The target is a nuclear transport factor 2 family protein from Alphaproteobacteria, and the sequence used here may be a single domain of it. The site spans helix, strand and loop residues and presents both hydrophobic and polar side chains. The binder is a nanobody (VHH).

Target sequence: MRAEEYEARLRDAMLRGAVTELDELLSDDLIFTNQDGMRLSKSDDLAAHASGMLKIHTLDNCGAPEFRHLADATVVRIETEVTGSFDGQPFSGFFAYTRIWHREDERWKIIAGHCSPVTSGR

Starting nanobody: QVQLAESGGGLVQPGGSLRLSCSASGGFFLFATMGWYRQAPGKQRELVASISFGENIETNYADSVKGRFTISRDNVEKRVYLEMNNLKPEDTAVYYCNARAYMLDYWGQGTQVTVSS

In silico complex, binder last:
């Protein structure tokens, strides 16, 4: 698996609000905990993008991603500075993500994710 | 852009019941954790109950209200409710509606609940 390429596709899809690409990158069995501690399914996450209410303006990595490669999974840890808007209201923050890419046939999909805010900038 | 409006407060005798309602303007509601907080005179504002959104609804309650209060939401009408049963004098406070989405945090103006003989 070329995790950097999949992570780059995810970043691009989030910046563009590309629901079709996000649908291809997310497992139907996704378990995600977002920055507010909320448990989201794939449909919950896609709905925010599809509504047009969530706009991601910047996603800037803070340092190199960390990878742990397993047989049918790759764990990614990354810190990101995010800016965007929700319902026209700006937001920004620093976040630590852990994502698990899981092999589904000849594709890799995110099956789990967790986002924690970072209380101090780096 | 986000407005929250509480209603349903009032004066009630101990053991009585009230239903608080909070209306939200805008589509943010479907992506927000909604909550009720309260603040009694001389005390800090405290969480009473919260309810998440999406396919996996989760509720949380302060220990002091568990079994007596129920939070619910209506996604069509964009309302959140707090059913308050077996009210006690210590439940007397201003009750505030809260919405939290994408690190944004919005508050209503509050509605007074008074439990007195």
């Amino acid at each position: 698996m070329r995790a950097e390429e999949y992570e780059a596709r995810l970043r691009d899809a989030m910046l563009r609000g590309a629901v079709t690409e996000l649908d291809e990158l997310l497992s139907d069995d996704l378990i995600f905990t977002n920055q507010d501690g909320m448990r989201l399914s794939k449909s919950d996450d896609l709905a925010a993008h599809a509504s047009g209410m969530l706009k991601i303006h910047t996603l800037d990595n803070c340092g190199a991603p960390e990878f742990r490669h397993l047989a049918d999974a790759t764990v990614v840890r990354i810190e990101t500075e995010v800016t965007g808007s929700f319902d026209g209201q700006p937001f920004s923050g620093f976040f630590a993500y852990t994502r698990i890419w899981h092999r589904e046939d000849e594709r890799w999909k995110i099956i789990a994710g967790h986002c924690s805010p970072v209380t101090s900038g780096r | 852009q986000v407005q929250l409006a509480e209603s349903g407060g009032g004066l009630v005798q101990p053991g009585g019941s009230l239903r608080l309602s909070c209306s939200a303007s805008g589509g943010f509601f479907l992506f927000a954790t909604m909550g009720w907080y309260r603040q009694a005179p001389g005390k800090q504002r405290e969480l009473v109950a919260s309810i998440s959104f999406g396919e996996n609804i989760e509720t949380n309650y302060a220990d002091s209200v568990k079994g007596r209060f129920t939070i619910s939401r209506d996604n069509v009408e964009k309302r959140v409710y707090l059913e308050m049963n077996n009210l006690k004098p210590e439940d007397t406070a201003v009750y505030y509606c809260n919405a939290r989405a994408y690190m944004l945090d919005y508050w209503g103006q509050g509605t007074q609940v008074t439990v007195s003989s």

Residues are numbered sequentially along each chain, not by an antibody scheme. All structures and all effects on binding described here are computed rather than measured. Each trial modifies the working design, the best so far, and is compared with it.

## Trial 1: Y106F

Y106F removes the hydroxyl from a CDR3 tyrosine that only grazes the target's Gln89. Predicted affinity is about the same, and the starting nanobody remains the working design. Phe106 rests more fully against Gln89, while binder Asn56 loses its contact with target Arg39. The hydroxyl seems to contribute little.

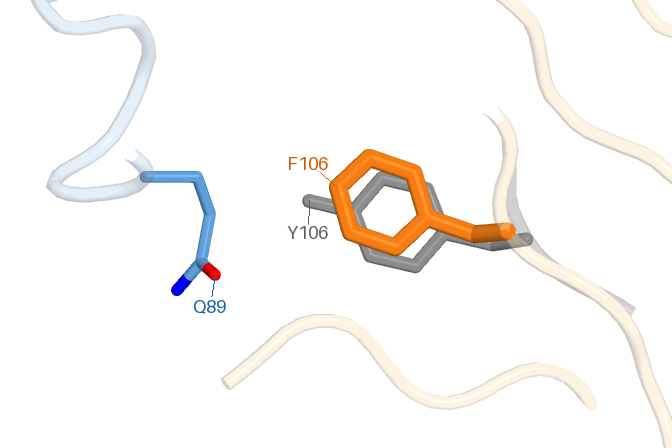
Y106F beside target Gln89, with the old side chain in gray, the new one in orange and target residues in blue. These views use one predicted model apiece and draw its polar contacts as dashes; the description keeps to bonds found in a majority of the models.

## Trial 2: F31W/Y102D

F31W/Y102D replaces two aromatic residues. Phe31 in CDR1 lies against the target's Ala47, Ala48, Ser51, Met53 and Phe86, and Tyr102 in CDR3 against its Leu54, Phe86 and Phe91. The calculation strongly disfavors the pair, which is discarded. No reliable binding arrangement emerges, so there are no new contacts to read. A larger ring at 31 and a charge at 102 could each disturb this largely hydrophobic surface.

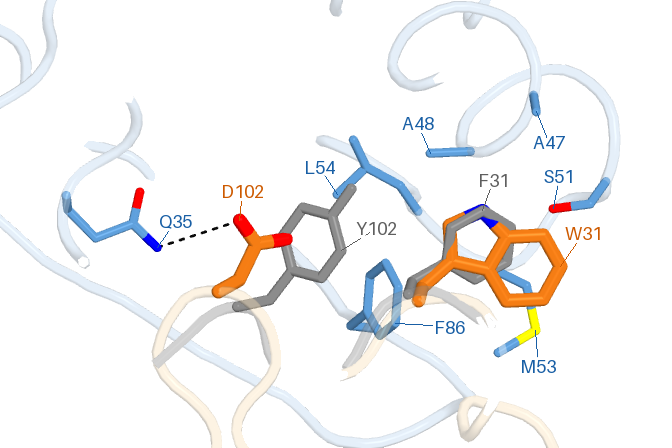
F31W/Y102D with target Gln35, Ala47, Ala48, Ser51, Met53, Leu54 and Phe86.

## Trial 3: F31L/L104G

F31L/L104G puts a smaller, aliphatic residue in place of the same Phe31 ring and removes the side chain of CDR3 Leu104, which touches target Gln89 and Phe91. Predicted affinity is far lower, and neither change is kept. The model again cannot place the nanobody with confidence. Losing hydrophobic bulk in two loops is a plausible cause, though the shares of the two changes cannot be separated.

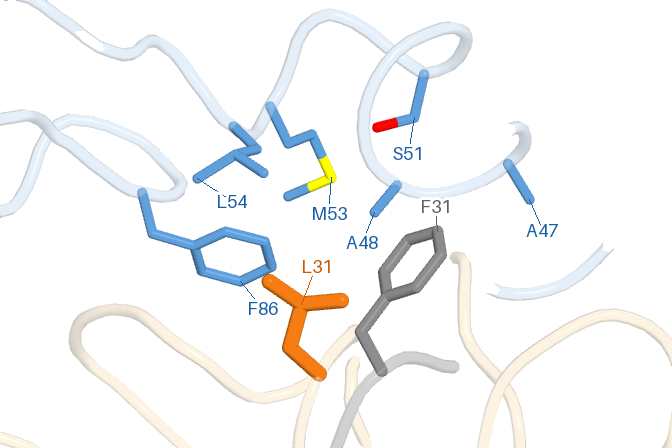
F31L with target Ala47, Ala48, Ser51, Met53, Leu54 and Phe86.

## Trial 4: F31T

F31T puts a short, polar side chain where the ring spans the target surface from Ala47 and Ser51 to Met53 and Phe86. The calculation disfavors it, so Phe31 stays. Thr31 only brushes Ala47, Ala48 and Phe86 and no longer reaches Ser51 or Met53. Binder Val2 gains a backbone hydrogen bond to target Asp87, and binder Asn56 loses target Arg39. Threonine is probably too small to cover the patch.

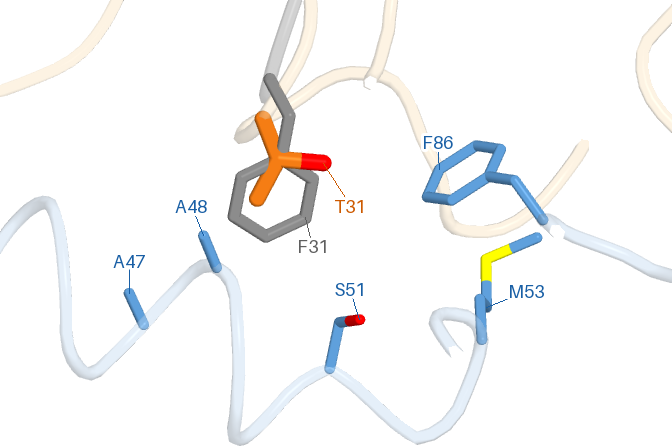
F31T with target Ala47, Ala48, Ser51, Met53 and Phe86.

## Trial 5: Y102D

Y102D, this time alone, replaces the ring that sits against target Leu54, Phe86 and Phe91. Predicted affinity is lower, and the change is dropped. Asp102 hydrogen-bonds to target Gln35 and still touches Phe86, but it gives up Leu54 and Phe91 and lies close to the like charge of Asp36. Binder Phe28 also leaves Phe86. Lost hydrophobic contact and charge repulsion likely outweigh the new bond. The milder decline than in trial 2 suggests that F31W added to the damage there.

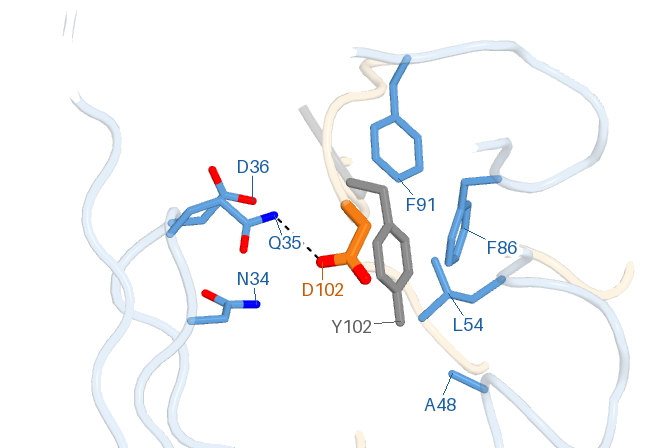
Y102D with target Asn34, Gln35, Asp36, Ala48, Leu54, Phe86 and Phe91.

## Trial 6: F28V

F28V shrinks a CDR1 residue that leans on target Phe86. The calculation is essentially indifferent, and the working design keeps Phe28. Val28 maintains the Phe86 contact, and binder Tyr106 settles against target Gln89. A small hydrophobic side chain appears sufficient here.

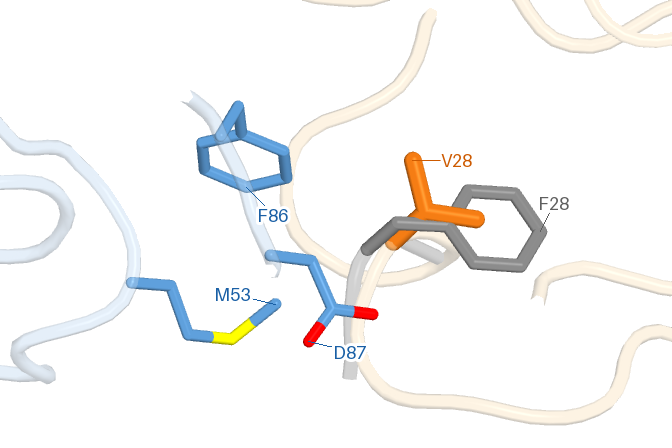
F28V with target Met53, Phe86 and Asp87.

## Trial 7: G54N

G54N adds a side chain to a CDR2 glycine that has only marginal contact with target Asp44. It is disfavored by the calculation and is not kept. Asn54 touches target Met38 and hydrogen-bonds to the backbone of Arg39, while binder Asn56 loses Arg39. Binder Met103 gains a backbone hydrogen bond to target Asp36 and a contact with Pro117. These mostly added contacts do not explain the result; the loop may depend on glycine's small size or backbone freedom.

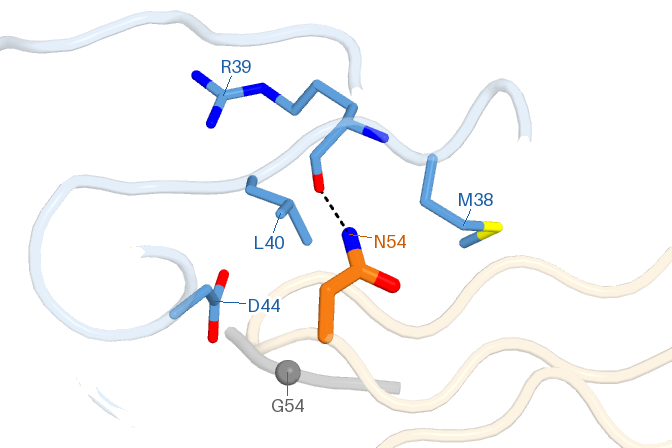
G54N with target Met38, Arg39, Leu40 and Asp44.

## Trial 8: G54I/L104F

G54I/L104F enlarges both the glycine near target Asp44 and the leucine against target Gln89 and Phe91. Predicted affinity is lower, leaving the working design as it was. Ile54 presses against Asp44, and Phe104 adds Phe86 to the leucine's partners. Binder Phe28 trades its Phe86 contact for a backbone hydrogen bond to target Asp87, and binder Asn56 loses target Arg39. The added bulk may displace neighbors, but neither change can be blamed individually.

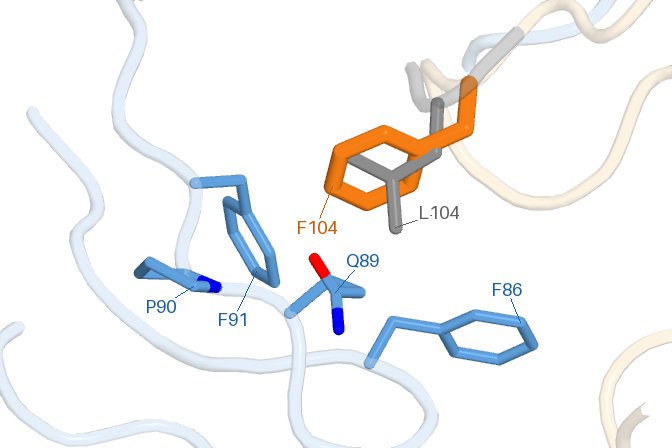
L104F with target Phe86, Gln89, Pro90 and Phe91.

## Trial 9: G27N/Y102W

G27N/Y102W changes a CDR1 glycine that skims target Met53 and Asp87, along with the tyrosine against target Leu54, Phe86 and Phe91. The calculation favors the pair, and both changes enter the working design. Asn27 lies against Met53. Trp102 retains the tyrosine's partners, adds target Gln35 and forms a backbone hydrogen bond to Asp36, as does binder Met103. The larger ring plausibly fills the hydrophobic patch more completely, although the gain may come from either change or both.

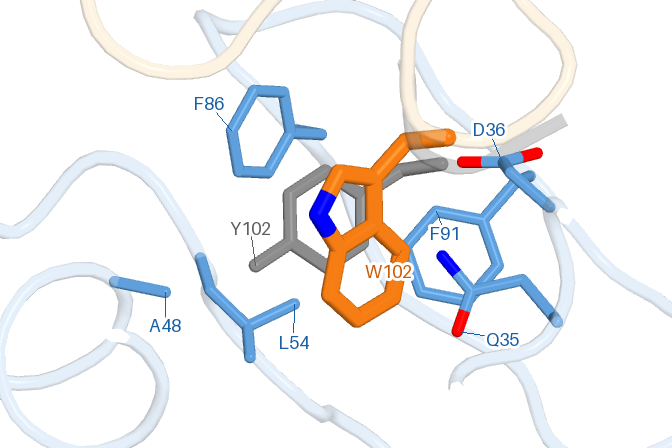
Y102W with target Gln35, Asp36, Ala48, Leu54, Phe86 and Phe91.

## Trial 10: N56F

N56F places an aromatic ring at a CDR2 position that touches only target Arg39. Predicted affinity is higher, and Phe56 is carried forward. The ring extends along target Arg39, Leu40 and Ser41. Its broad face probably covers this stretch better than the small amide does, enough to offset two lost hydrogen bonds: binder Glu55 to target Ser43, and the backbone bond between binder Met103 and target Asp36.

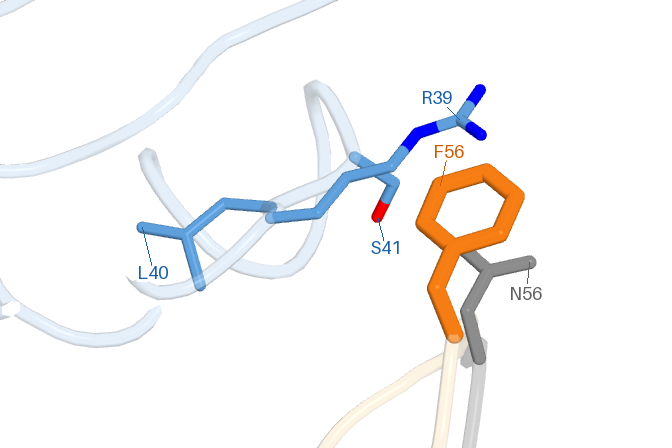
N56F with target Arg39, Leu40 and Ser41.

## Trial 11: F31Q/L104V

F31Q/L104V replaces the ring over target Ala47, Ala48, Ser51, Met53 and Phe86 and shortens the leucine, which now touches just Gln89. Predicted affinity hardly moves, so the working design stands. Gln31 keeps Ala48, Met53 and Phe86 and hydrogen-bonds to the backbone of target Asp44. Val104 has no lasting target contact, and binder Met103 loses target Phe91. Binder Asn27 and Phe28 gain backbone hydrogen bonds to target Asp87, and binder Thr33 meets target Met38. The new polar bonds may compensate for the lost packing.

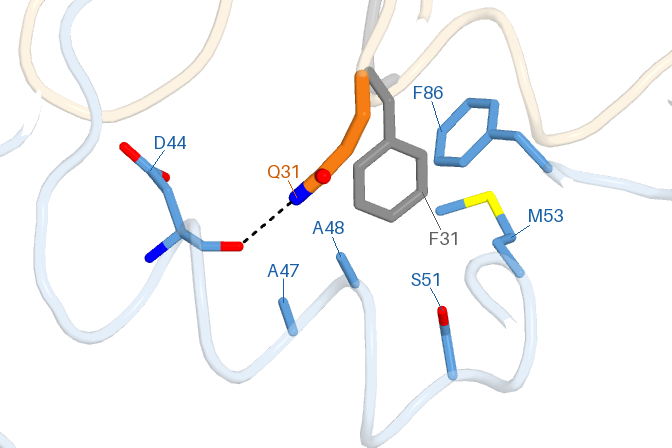
F31Q with target Asp44, Ala47, Ala48, Ser51, Met53 and Phe86.

## Trial 12: T33L/F53P

T33L/F53P alters CDR1 Thr33, at the fringe of target Met38, and CDR2 Phe53, which contacts target Met38 and Leu40. The pair is neither favored nor disfavored by the calculation and is not adopted. Leu33 remains marginal, Pro53 retains only Met38, and binder Glu55 comes near the like charge of target Asp44. An aromatic ring at 53 seems dispensable, at least alongside Leu33.

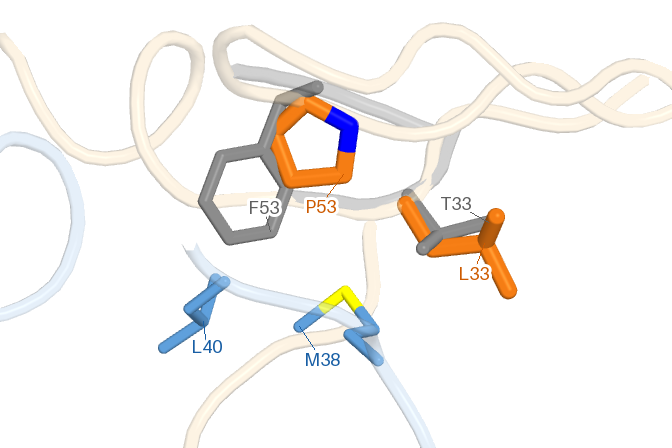
T33L/F53P with target Met38 and Leu40.

## Trial 13: F53I

F53I swaps the ring against target Met38 and Leu40 for a branched aliphatic side chain. The change is favored by the calculation and joins the working design. Ile53 keeps both partners, while binder Glu55 loses its hydrogen bond to target Ser41. The contacts alone do not account for the gain; the more compact side chain may simply fit better.

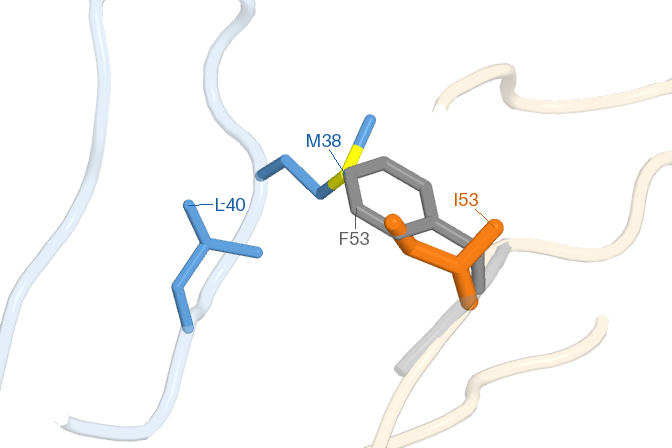
F53I with target Met38 and Leu40.

## Trial 14: L104V

L104V, now on its own, shortens the residue beside target Gln89. Predicted affinity is lower, so Leu104 remains. Val104 still touches Gln89. Binder Arg100 gains a salt bridge with target Asp36, and binder Glu55 regains its bond to target Ser41 but approaches the negative Asp44. Binder Ile53 loses target Leu40. These distant shifts offer no clear explanation. The same change was tolerated with F31Q before Ile53 was introduced, so its cost may depend on context.

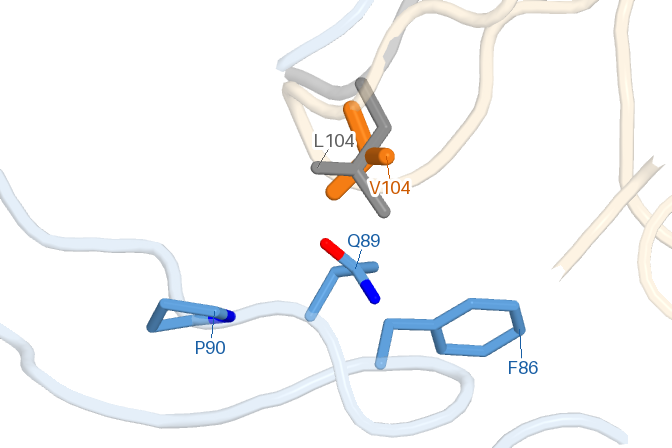
L104V with target Phe86, Gln89 and Pro90.

## Trial 15: G54R

G54R introduces a long, positive side chain at the glycine bordering target Asp44. The calculation strongly disfavors it, and glycine is retained. Arg54 forms no salt bridge and only skims Asp44 and Ala47. Binder Ile53 shifts from target Met38 to Asp44. Binder Glu55 bonds to target Ser41 but loses its backbone hydrogen bond to Asp44 and lies near that residue's charge. Together with the asparagine and isoleucine variants, this suggests that a side chain at 54 upsets how CDR2 sits.

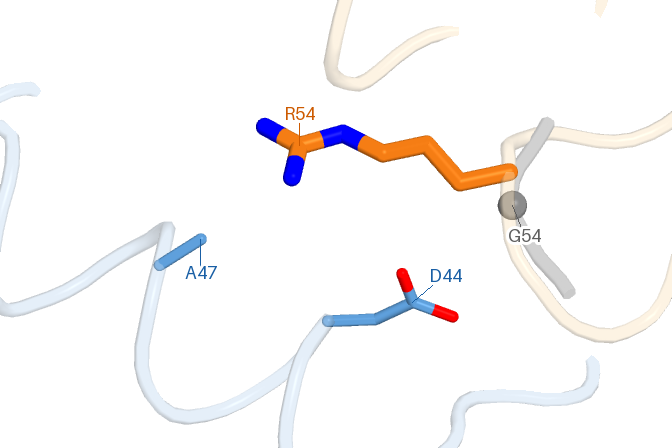
G54R with target Asp44 and Ala47.

## Trial 16: F31M

F31M substitutes a flexible hydrophobic chain for the ring against target Ala47, Ala48, Ser51, Met53 and Phe86. Predicted affinity is much lower, and the change is rejected. Met31 loses Ala47 and Ser51. Elsewhere, binder Ile53 loses target Leu40, binder Met103 trades target Phe91 for Gln35, and binder Glu55 bonds to target Ser41. Methionine touches much the same residues as Gln31 did but lacks its hydrogen bond, so it may have nothing to offset the missing ring. Why it costs so much is unclear.

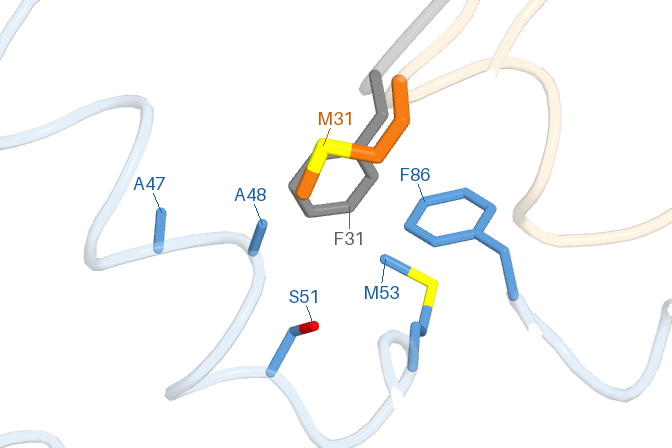
F31M with target Ala47, Ala48, Ser51, Met53 and Phe86.

## The final design

The best design overall is the one from trial 13, carrying G27N/F53I/N56F/Y102W. Its predicted affinity is far higher than that of the starting nanobody, and its interface is modelled with confidence.

Final nanobody: QVQLAESGGGLVQPGGSLRLSCSASGNFFLFATMGWYRQAPGKQRELVASISIGEFIETNYADSVKGRFTISRDNVEKRVYLEMNNLKPEDTAVYYCNARAWMLDYWGQGTQVTVSS

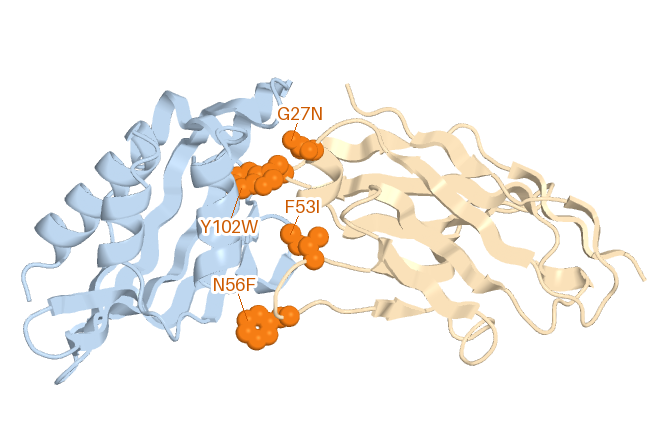
The whole final complex, with the target in pale blue, the binder in pale orange and the side chains that differ from the start as orange spheres.

## What the predictions favor

The predictions favor two aromatic anchors around target Phe86. Binder Phe31 also covers Ala47, Ala48, Ser51 and Met53, while binder Trp102 reaches Gln35, Ala48, Leu54 and Phe91. Trp102 arrived with Asn27, which rests on target Met53, so their benefit is known only as a pair. Around these anchors, binder position 28 accepts phenylalanine or valine, Met103 meets target Phe91 and Phe95, and leucine is preferred to valine at 104, beside target Gln89. Backbone hydrogen bonds tie binder Trp102 and Met103 to target Asp36, and binder Glu55 to target Asp44.

In CDR2, the calculation prefers isoleucine at 53 against target Met38 and Leu40, glycine at 54, and phenylalanine at 56 along target Arg39 to Ser41.

The predictions argue against a negative charge at binder position 102, side chains at 54, and threonine or methionine at 31. Glutamine, modelled with a compensating hydrogen bond and a second change, is the only replacement for Phe31 that holds level. Extra hydrogen bonds or salt bridges alone are a poor guide, since several disfavored variants gain them.